Mutating a helical minibinder against a STAS domain protein

The target is a STAS domain-containing protein from an unclassified Chamaesiphon, and its sequence here may be one domain of it: MAAPLKIIKPAGRIDSVKANELCNQVSALLATGNNQVLLDMTDVCSIDSSGLSALIIALKMLRTAGGNLYLCSIAAPVRDLLNLTRMDRLFEQPQDSQFEHDRQDTKYSGLKSC

The starting binder has 87 residues: DLEELIREIRRSLEKLSGKLSRRERRAFERLLRRVSPENIVDENFGFLVGFLAMLMSKERLSERDKRELRRVYDRVIDFVEEVLRER

Folding the sequences together gives this model.
Amino acid sequence: MAAPLKIIKPAGRIDSVKANELCNQVSALLATGNNQVLLDMTDVCSIDSSGLSALIIALKMLRTAGGNLYLCSIAAPVRDLLNLTRMDRLFEQPQDSQFEHDRQDTKYSGLKSC
Amino acid sequence: DLEELIREIRRSLEKLSGKLSRRERRAFERLLRRVSPENIVDENFGFLVGFLAMLMSKERLSERDKRELRRVYDRVIDFVEEVLRER
């Protein structure tokens, strides 16, 4: 029924190097028949313009294959940037980033590793 | 219709012209010249939205100016959605 969900977990700053790695990882997963990808952003502290473009490119690659790209565990700096740029309209959002009042925010005590 | 988007963005920034430095205006014009339908979904998308985000963070822009920039973001995302639908 549900296609298997593959997880990619980048860390640190998503710069041009990490952006290329992300796109390569998505390509490799598509080549082996996987089109459902979760990007676990737990360890991501920032993202630059190359990273933003890579998110869109990865989303397009996966949707063209009938799948999707999901983002989860987005720390505040990255979440705020995605909301500011309206990129939240393009992705299925992690529920915690959308529920300002319903979140269990006692869990964010160790978010700033960058 | 990328040309229409660029004209709308340029019009919106002209409404802010007295509040942007000359350096900011030049950087924006250079960015717009590089944008094309073929590359807006790649590196140029990130640079465009990153530039707009930098403008949004400027304290000398009023709330009205920031609402105009948000409208520009919406138009950019509308265009990206069209490209992502891929015909």

The site is largely helical. On the target, Leu52, Ile56, Leu81, Leu84, Met87 and Leu90 offer hydrophobic surface, Ser49, Ser53 and Thr85 add small polar groups, and Lys60, Arg86 and Arg89 supply positive charge. Binder helix 3 runs past the serines and Thr85, while helix 4 meets the arginines with acidic side chains.

All structures and binding effects described here are predictions, and none has been measured. Each design mutates the parent sequence, meaning the best binder so far. Target residues are labelled as such, and all others belong to the binder.

Design 1. We begin with valine in place of Ala53, leucine in place of Ile77 and aspartate in place of Glu86. Ala53 grazes target Leu81 and Leu84, Ile77 rests against target Arg86, Met87, Arg89 and Leu90, and Glu86 has no lasting contact. Predicted affinity is lower. Val53 reaches target Thr85, but Leu77 keeps only the arginines. Gly46 also loses its backbone hydrogen bond to target Ser53, and Met56 leaves target Leu84, suggesting that the altered shapes unseat helix 3.

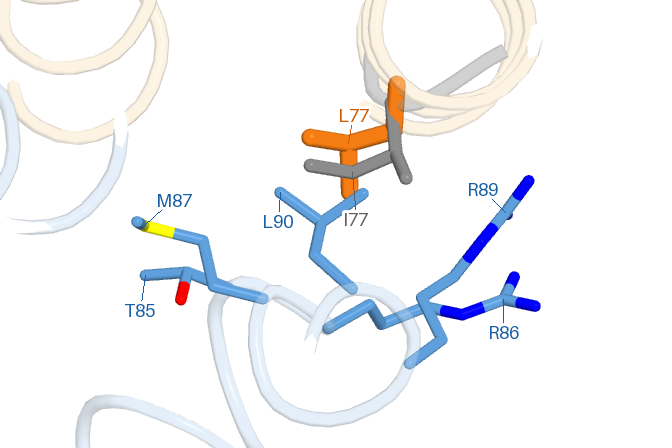
Leucine in place of Ile77 near target Met87 and Leu90, with the old side chain gray, the new one orange and target residues blue. Only one of the repeated predictions is pictured each time, with dashes for its possible hydrogen bonds; some don't hold up in repeat predictions, and the text doesn't count them.

Design 2. This design has valine in place of Tyr73 and glutamine in place of Ile77. Tyr73 lies against target Thr85 and Arg86, a turn from Ile77 and its contacts with target Met87 and Leu90. The calculation strongly disfavors the pair and yields no reliable binding arrangement. Shrinking one side chain and making the other polar probably strips away hydrophobic packing.

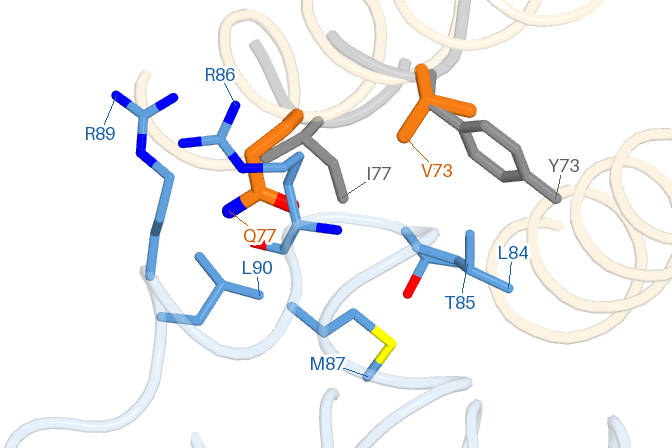
Valine in place of Tyr73 and glutamine in place of Ile77, near target Thr85, Arg86 and Met87.

Design 3. Next come glutamate in place of Asp42, alanine in place of Gly46 and methionine in place of Arg70. Asp42 and Gly46 make backbone hydrogen bonds to target Ser53, while Arg70 sits near the like charge of target Arg86. Predicted affinity is far lower, and the binder's position becomes uncertain. A methyl group at 46 may obstruct the close approach of helix 3, outweighing any relief of repulsion.

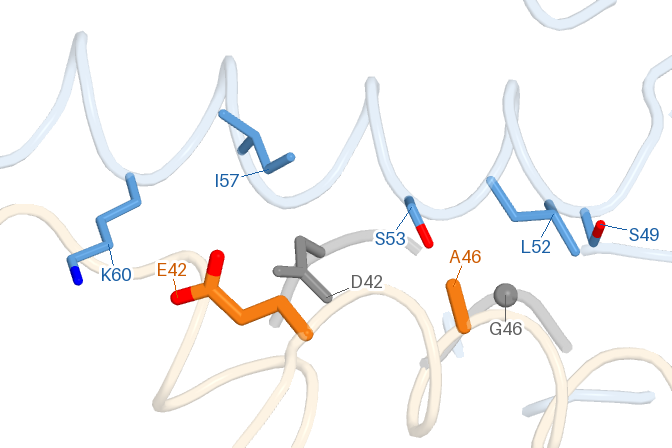
Alanine in place of Gly46 and glutamate in place of Asp42, overlaid on the parent's pose near target Ser53 and Lys60.

Design 4. The mutations are leucine in place of Glu43, proline in place of Phe45 and asparagine in place of Asp74. Glu43 has a backbone hydrogen bond to target Ser53, Phe45 touches target Ile56 and Met87, and Asp74 forms salt bridges with target Arg86 and Arg89. Together they are expected to hurt, and no dependable complex emerges. Proline can distort a helix and asparagine lacks the charge, so either could contribute.

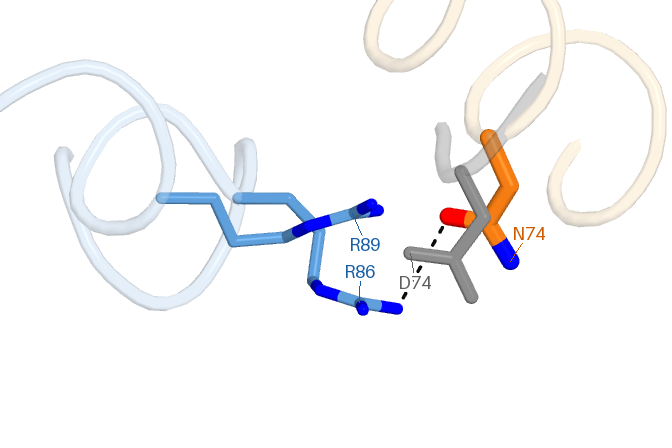
Asparagine in place of Asp74, beside target Arg86 and Arg89.

Design 5. Consider phenylalanine in place of Asp42, which hydrogen-bonds to target Ser53, and tryptophan in place of Ile77, which touches target Arg86, Met87, Arg89 and Leu90. The design is disfavored by the calculation. Phe42 meets target Ile56 and Lys60, Trp77 meets target Ile56, Met87 and Leu90, and Phe47 gains target Ser53. However, position 77 leaves both arginines and Asp78 loses its salt bridge to target Arg89, which may cost more than the rings return.

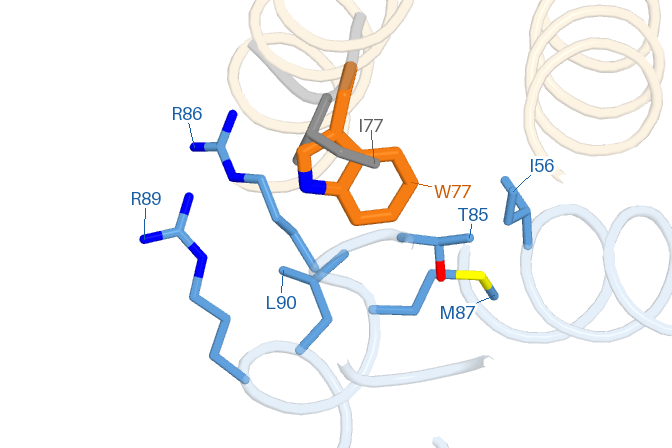
Tryptophan in place of Ile77, among target Ile56, Met87, Arg89 and Leu90.

Design 6. Here we have isoleucine in place of Val41 and methionine in place of Glu81. Val41, in a loop, brushes target Ile56 and Ile57, while Glu81 pairs with target Arg89 and touches target Leu90. Predicted affinity is much lower, with no trustworthy placement of the binder. The lost charge or crowding at the loop could be responsible.

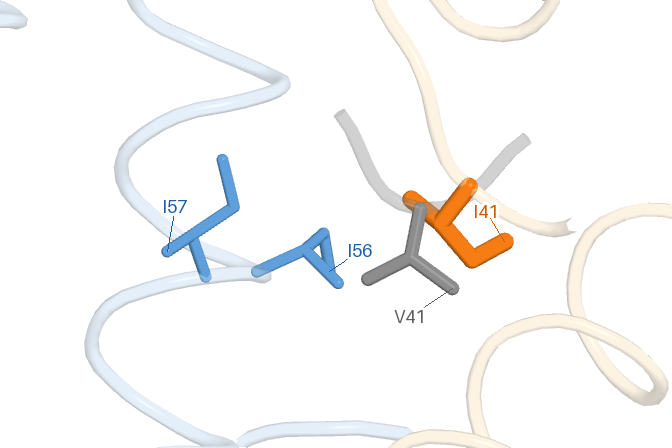
Isoleucine in place of Val41, overlaid on the parent's pose beside target Ile56 and Ile57.

Design 7. Two acids change, with glutamate in place of Asp74 and proline in place of Asp78. Both aspartates pair with target Arg89, and Asp74 also with target Arg86. This is expected to hurt badly, and the binding geometry is unresolved. Proline is the likelier cause, since it removes a charge and interrupts the backbone hydrogen bonding of helix 4.

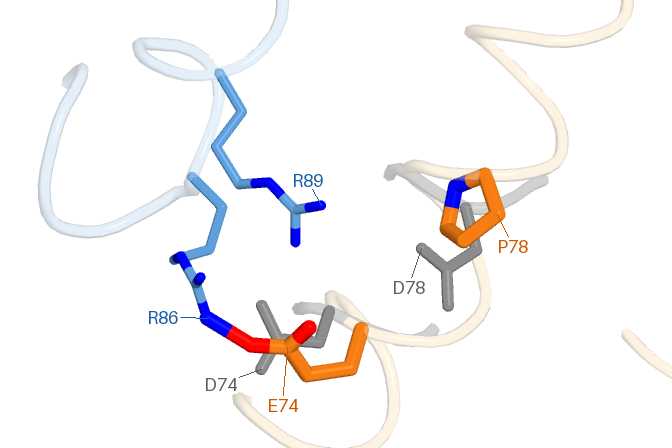
Glutamate in place of Asp74 and proline in place of Asp78, near target Arg86 and Arg89.

Design 8. This one combines aspartate in place of Glu43, tyrosine in place of Asp74 and proline in place of Glu81. Glu43 bonds to target Ser53, and the other two acids engage the target's arginines. It is heavily disfavored by the calculation, which cannot place the binder reliably. Removing two acids from helix 4 while inserting a proline plausibly undermines both charge pairing and shape.

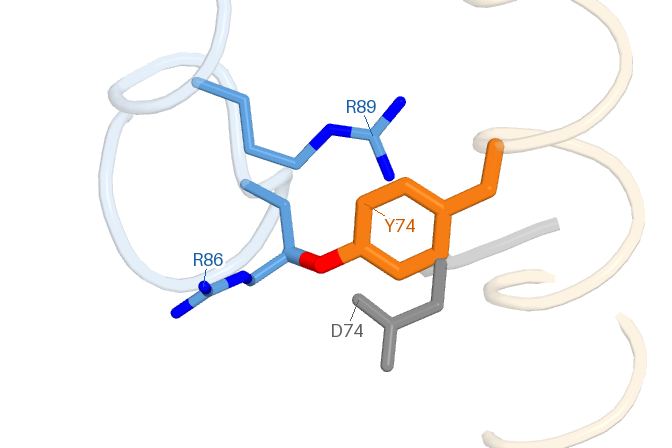
Tyrosine in place of Asp74, beside target Arg86 and Arg89.

Design 9. Now take tyrosine in place of Glu43, tryptophan in place of Tyr73 and histidine in place of Val80. Glu43 bonds to target Ser53, Tyr73 covers target Thr85 and Arg86, and Val80 skims target Ile56 and Leu90. Predicted affinity is sharply lower. The modelled complex is too uncertain to give contacts, but three larger side chains may simply not fit.

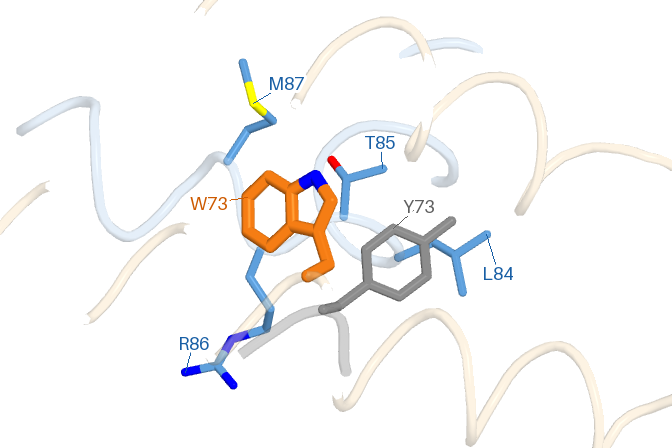
Tryptophan in place of Tyr73, near target Thr85 and Arg86.

Design 10. The binder receives leucine in place of Phe45, proline in place of Ala53 and threonine in place of Val80. Phe45 lies on target Ile56 and Met87, while the other two lightly touch hydrophobic target residues. The combination is expected to hurt, and no clear docking results. Proline may bend helix 3, and the other mutations reduce nonpolar surface.

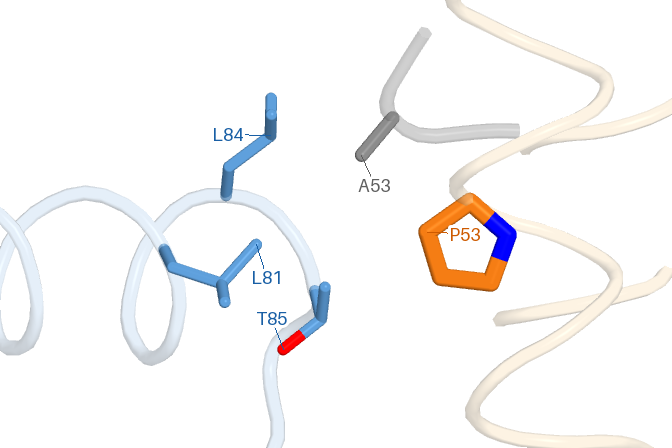
Proline in place of Ala53, near target Leu81, Leu84 and Thr85.

Design 11. Helix 3 takes glutamine in place of Phe47, leucine in place of Val49 and tyrosine in place of Gly50. Phe47 touches target Ser49, Val49 touches target Thr85, and Gly50 has no stable partner. Predicted affinity is higher, and this design replaces the starting binder as the parent sequence. Gln47 retains target Ser49, Leu49 adds target Met87, and Tyr50 spreads across target Asp48, Ser49, Leu52 and Leu81. The ring probably fills vacant space, although its contribution is not isolated.

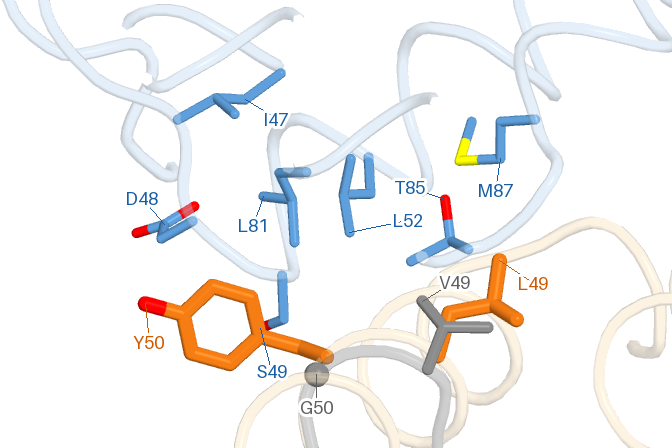
Tyrosine in place of Gly50 and leucine in place of Val49, near target Leu52, Leu81 and Met87.

Design 12. Helix 4 takes isoleucine in place of Tyr73 and glutamate in place of Asp74. Tyr73 now touches target Leu84, Thr85 and Arg86, while Asp74 bridges both arginines and has a backbone hydrogen bond to target Arg89. The calculation strongly favors the pair, and both join the parent sequence. Ile73 contacts target Thr85 and Arg86, and Glu74 keeps both salt bridges. Val41 loses its packing with target Ile56, and Asp42 its bond to target Ser53, so the contacts do not explain the gain. Glutamate's longer reach may improve the charge pairing, and its presence here supports suspecting proline in design 7.

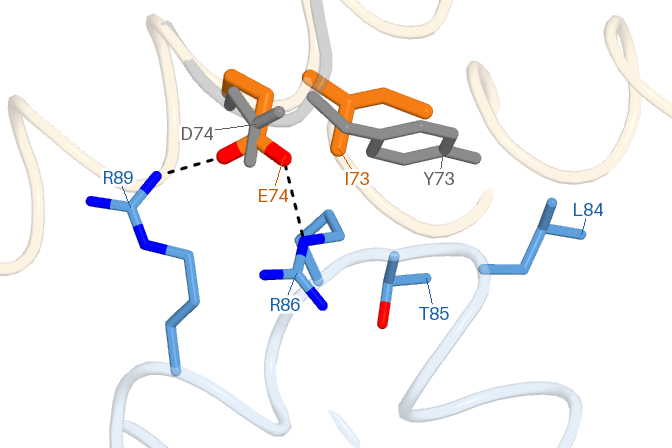
Isoleucine in place of Tyr73 and glutamate in place of Asp74, near target Thr85, Arg86 and Arg89.

Design 13. Two small residues grow, with glutamine in place of Gly46 and phenylalanine in place of Ala53. Gly46 bonds to target Ser53, and Ala53 now sits against target Leu84. Predicted affinity is far lower, and no convincing complex forms. As designs 1 and 3 also suggest, these positions seem to leave little room for larger side chains.

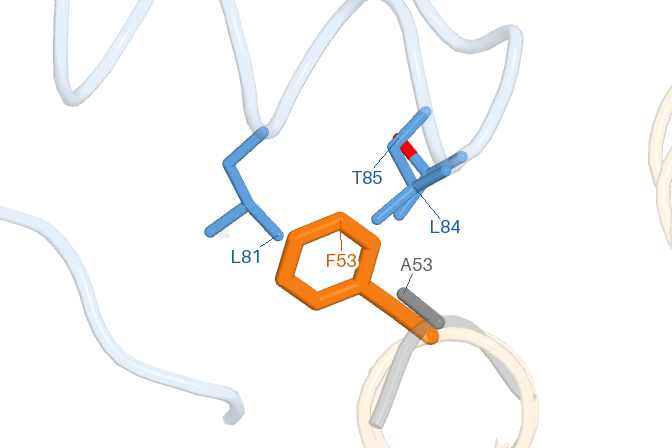
Phenylalanine in place of Ala53, overlaid on the parent's pose near target Leu81, Leu84 and Thr85.

Design 14. This design carries arginine in place of Ser57, which has no persistent contact, and leucine in place of Glu81, which pairs with target Arg89. Predicted affinity is about the same, so the parent sequence stays. Arg57 reaches target Leu84 and Leu81 meets target Leu90. New packing may offset the lost salt bridge, which makes charge loss alone a doubtful explanation for design 6.

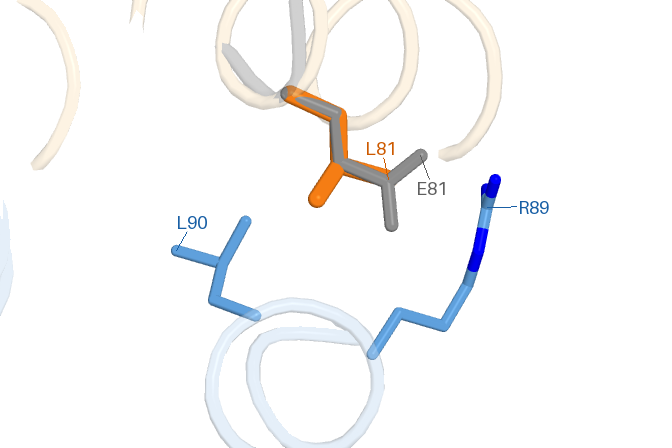
Leucine in place of Glu81, beside target Arg89 and Leu90.

Design 15. Next are methionine in place of Phe45, which by now only grazes target Ile56, and leucine in place of Val80, which touches target Leu90. The calculation is essentially indifferent, and neither is kept. Met45 brushes target Ser53 and Ile56, Leu80 and Val41 gain target Ile56, and binder Leu84 gains target Leu90. This region appears to tolerate hydrophobic exchanges without rewarding the extra contact.

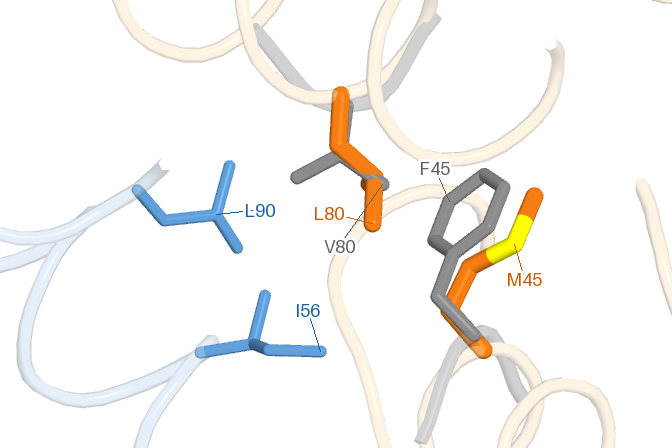
Leucine in place of Val80 and methionine in place of Phe45, near target Ile56 and Leu90.

Design 16. Arginine in place of Ser57 returns, alongside serine in place of Glu86. Neither original residue holds a contact with the target. The pair is expected to hurt greatly. Arg57 again meets target Leu84 and Val41 regains target Ile56, so the contacts leave the drop unexplained. Since Arg57 is tolerated in design 14, Glu86 may matter indirectly, perhaps through helix stability or overall charge.

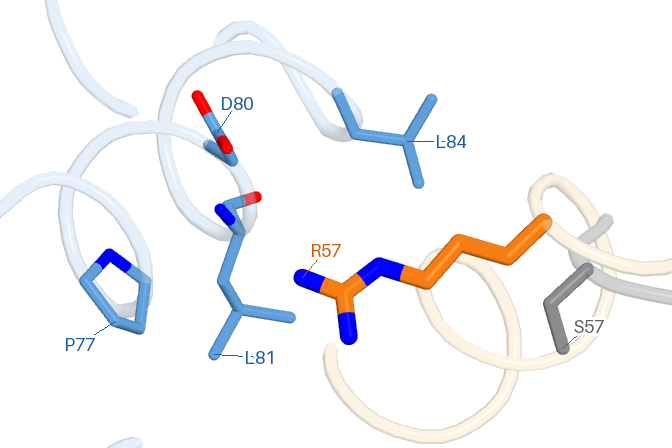
Arginine in place of Ser57, near target Asp80, Leu81 and Leu84.

Design 17. Consider histidine in place of Tyr50 and glycine in place of Ile77. Tyr50 covers target Asp48, Ser49, Leu52 and Leu81, and Ile77 covers target Arg86, Met87, Arg89 and Leu90. Predicted affinity is much lower. His50 keeps only target Ser49 and Leu52, while Gly77 scarcely reaches target Arg89. Lost packing on both helices is the likely reason, and glycine may also loosen helix 4.

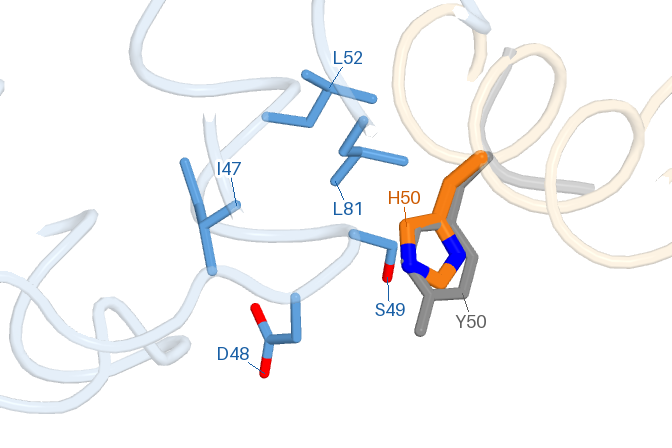
Histidine in place of Tyr50, near target Asp48, Ser49, Leu52 and Leu81.

Design 18. The mutations are leucine in place of Met56, arginine in place of Ser57 and glutamate in place of Val83. Met56 rests on target Leu84, Ser57 has no regular partner, and Val83 just reaches target Lys60. Predicted affinity is roughly unchanged, and the parent sequence stands. Leu56 and Arg57 both touch target Leu84, while Glu83 only brushes target Lys60, apparently without forming a useful charge pair.

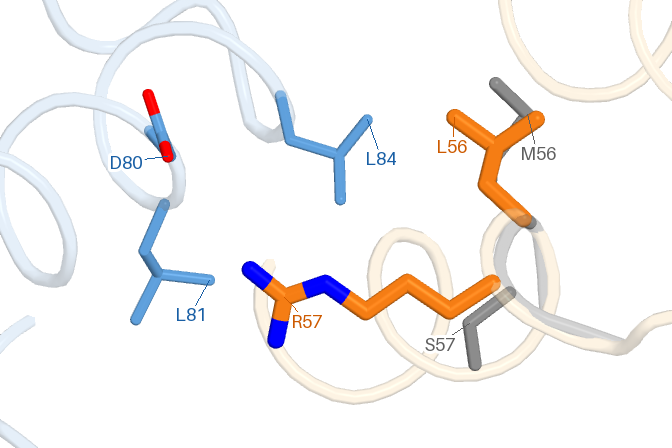
Arginine in place of Ser57 and leucine in place of Met56, near target Asp80, Leu81 and Leu84.

The best overall is design 12, with far higher predicted affinity than the start and a confidently modelled interface. It carries Gln47, Leu49, Tyr50, Ile73 and Glu74: DLEELIREIRRSLEKLSGKLSRRERRAFERLLRRVSPENIVDENFGQLLYFLAMLMSKERLSERDKRELRRVIERVIDFVEEVLRER

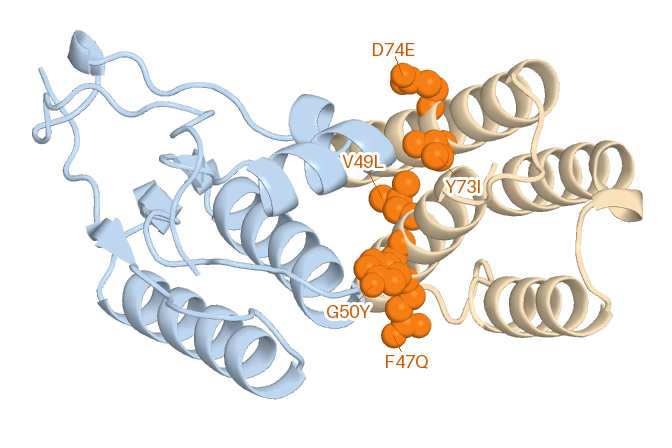
The final complex, with the target pale blue, the binder pale orange and side chains that differ from the start as orange spheres.

What does this target want from a binder? On helix 3, the predictions favor a large aromatic at 50 against target Leu52 and Leu81, leucine at 49 against target Thr85 and Met87, and glutamine at 47 beside target Ser49, though these three are supported only as a group. They also favor small residues at 46 and 53, which probably let positions 43, 46 and 47 approach closely enough for backbone hydrogen bonds to target Ser53. Either methionine or leucine at 56 can cover target Leu84.

On helix 4, the predictions favor isoleucine at 77 against target Met87 and Leu90, and isoleucine at 73 together with glutamate at 74. Acids at 74, 78 and 81 answer the target's arginines, although the one at 81 appears replaceable. The combinations they disfavor put proline in either helix, enlarge 46 or 53, remove the charge at 74, or replace Ile77 or Glu86. Each warning rests on mutations made together, so none establishes the effect of a single residue.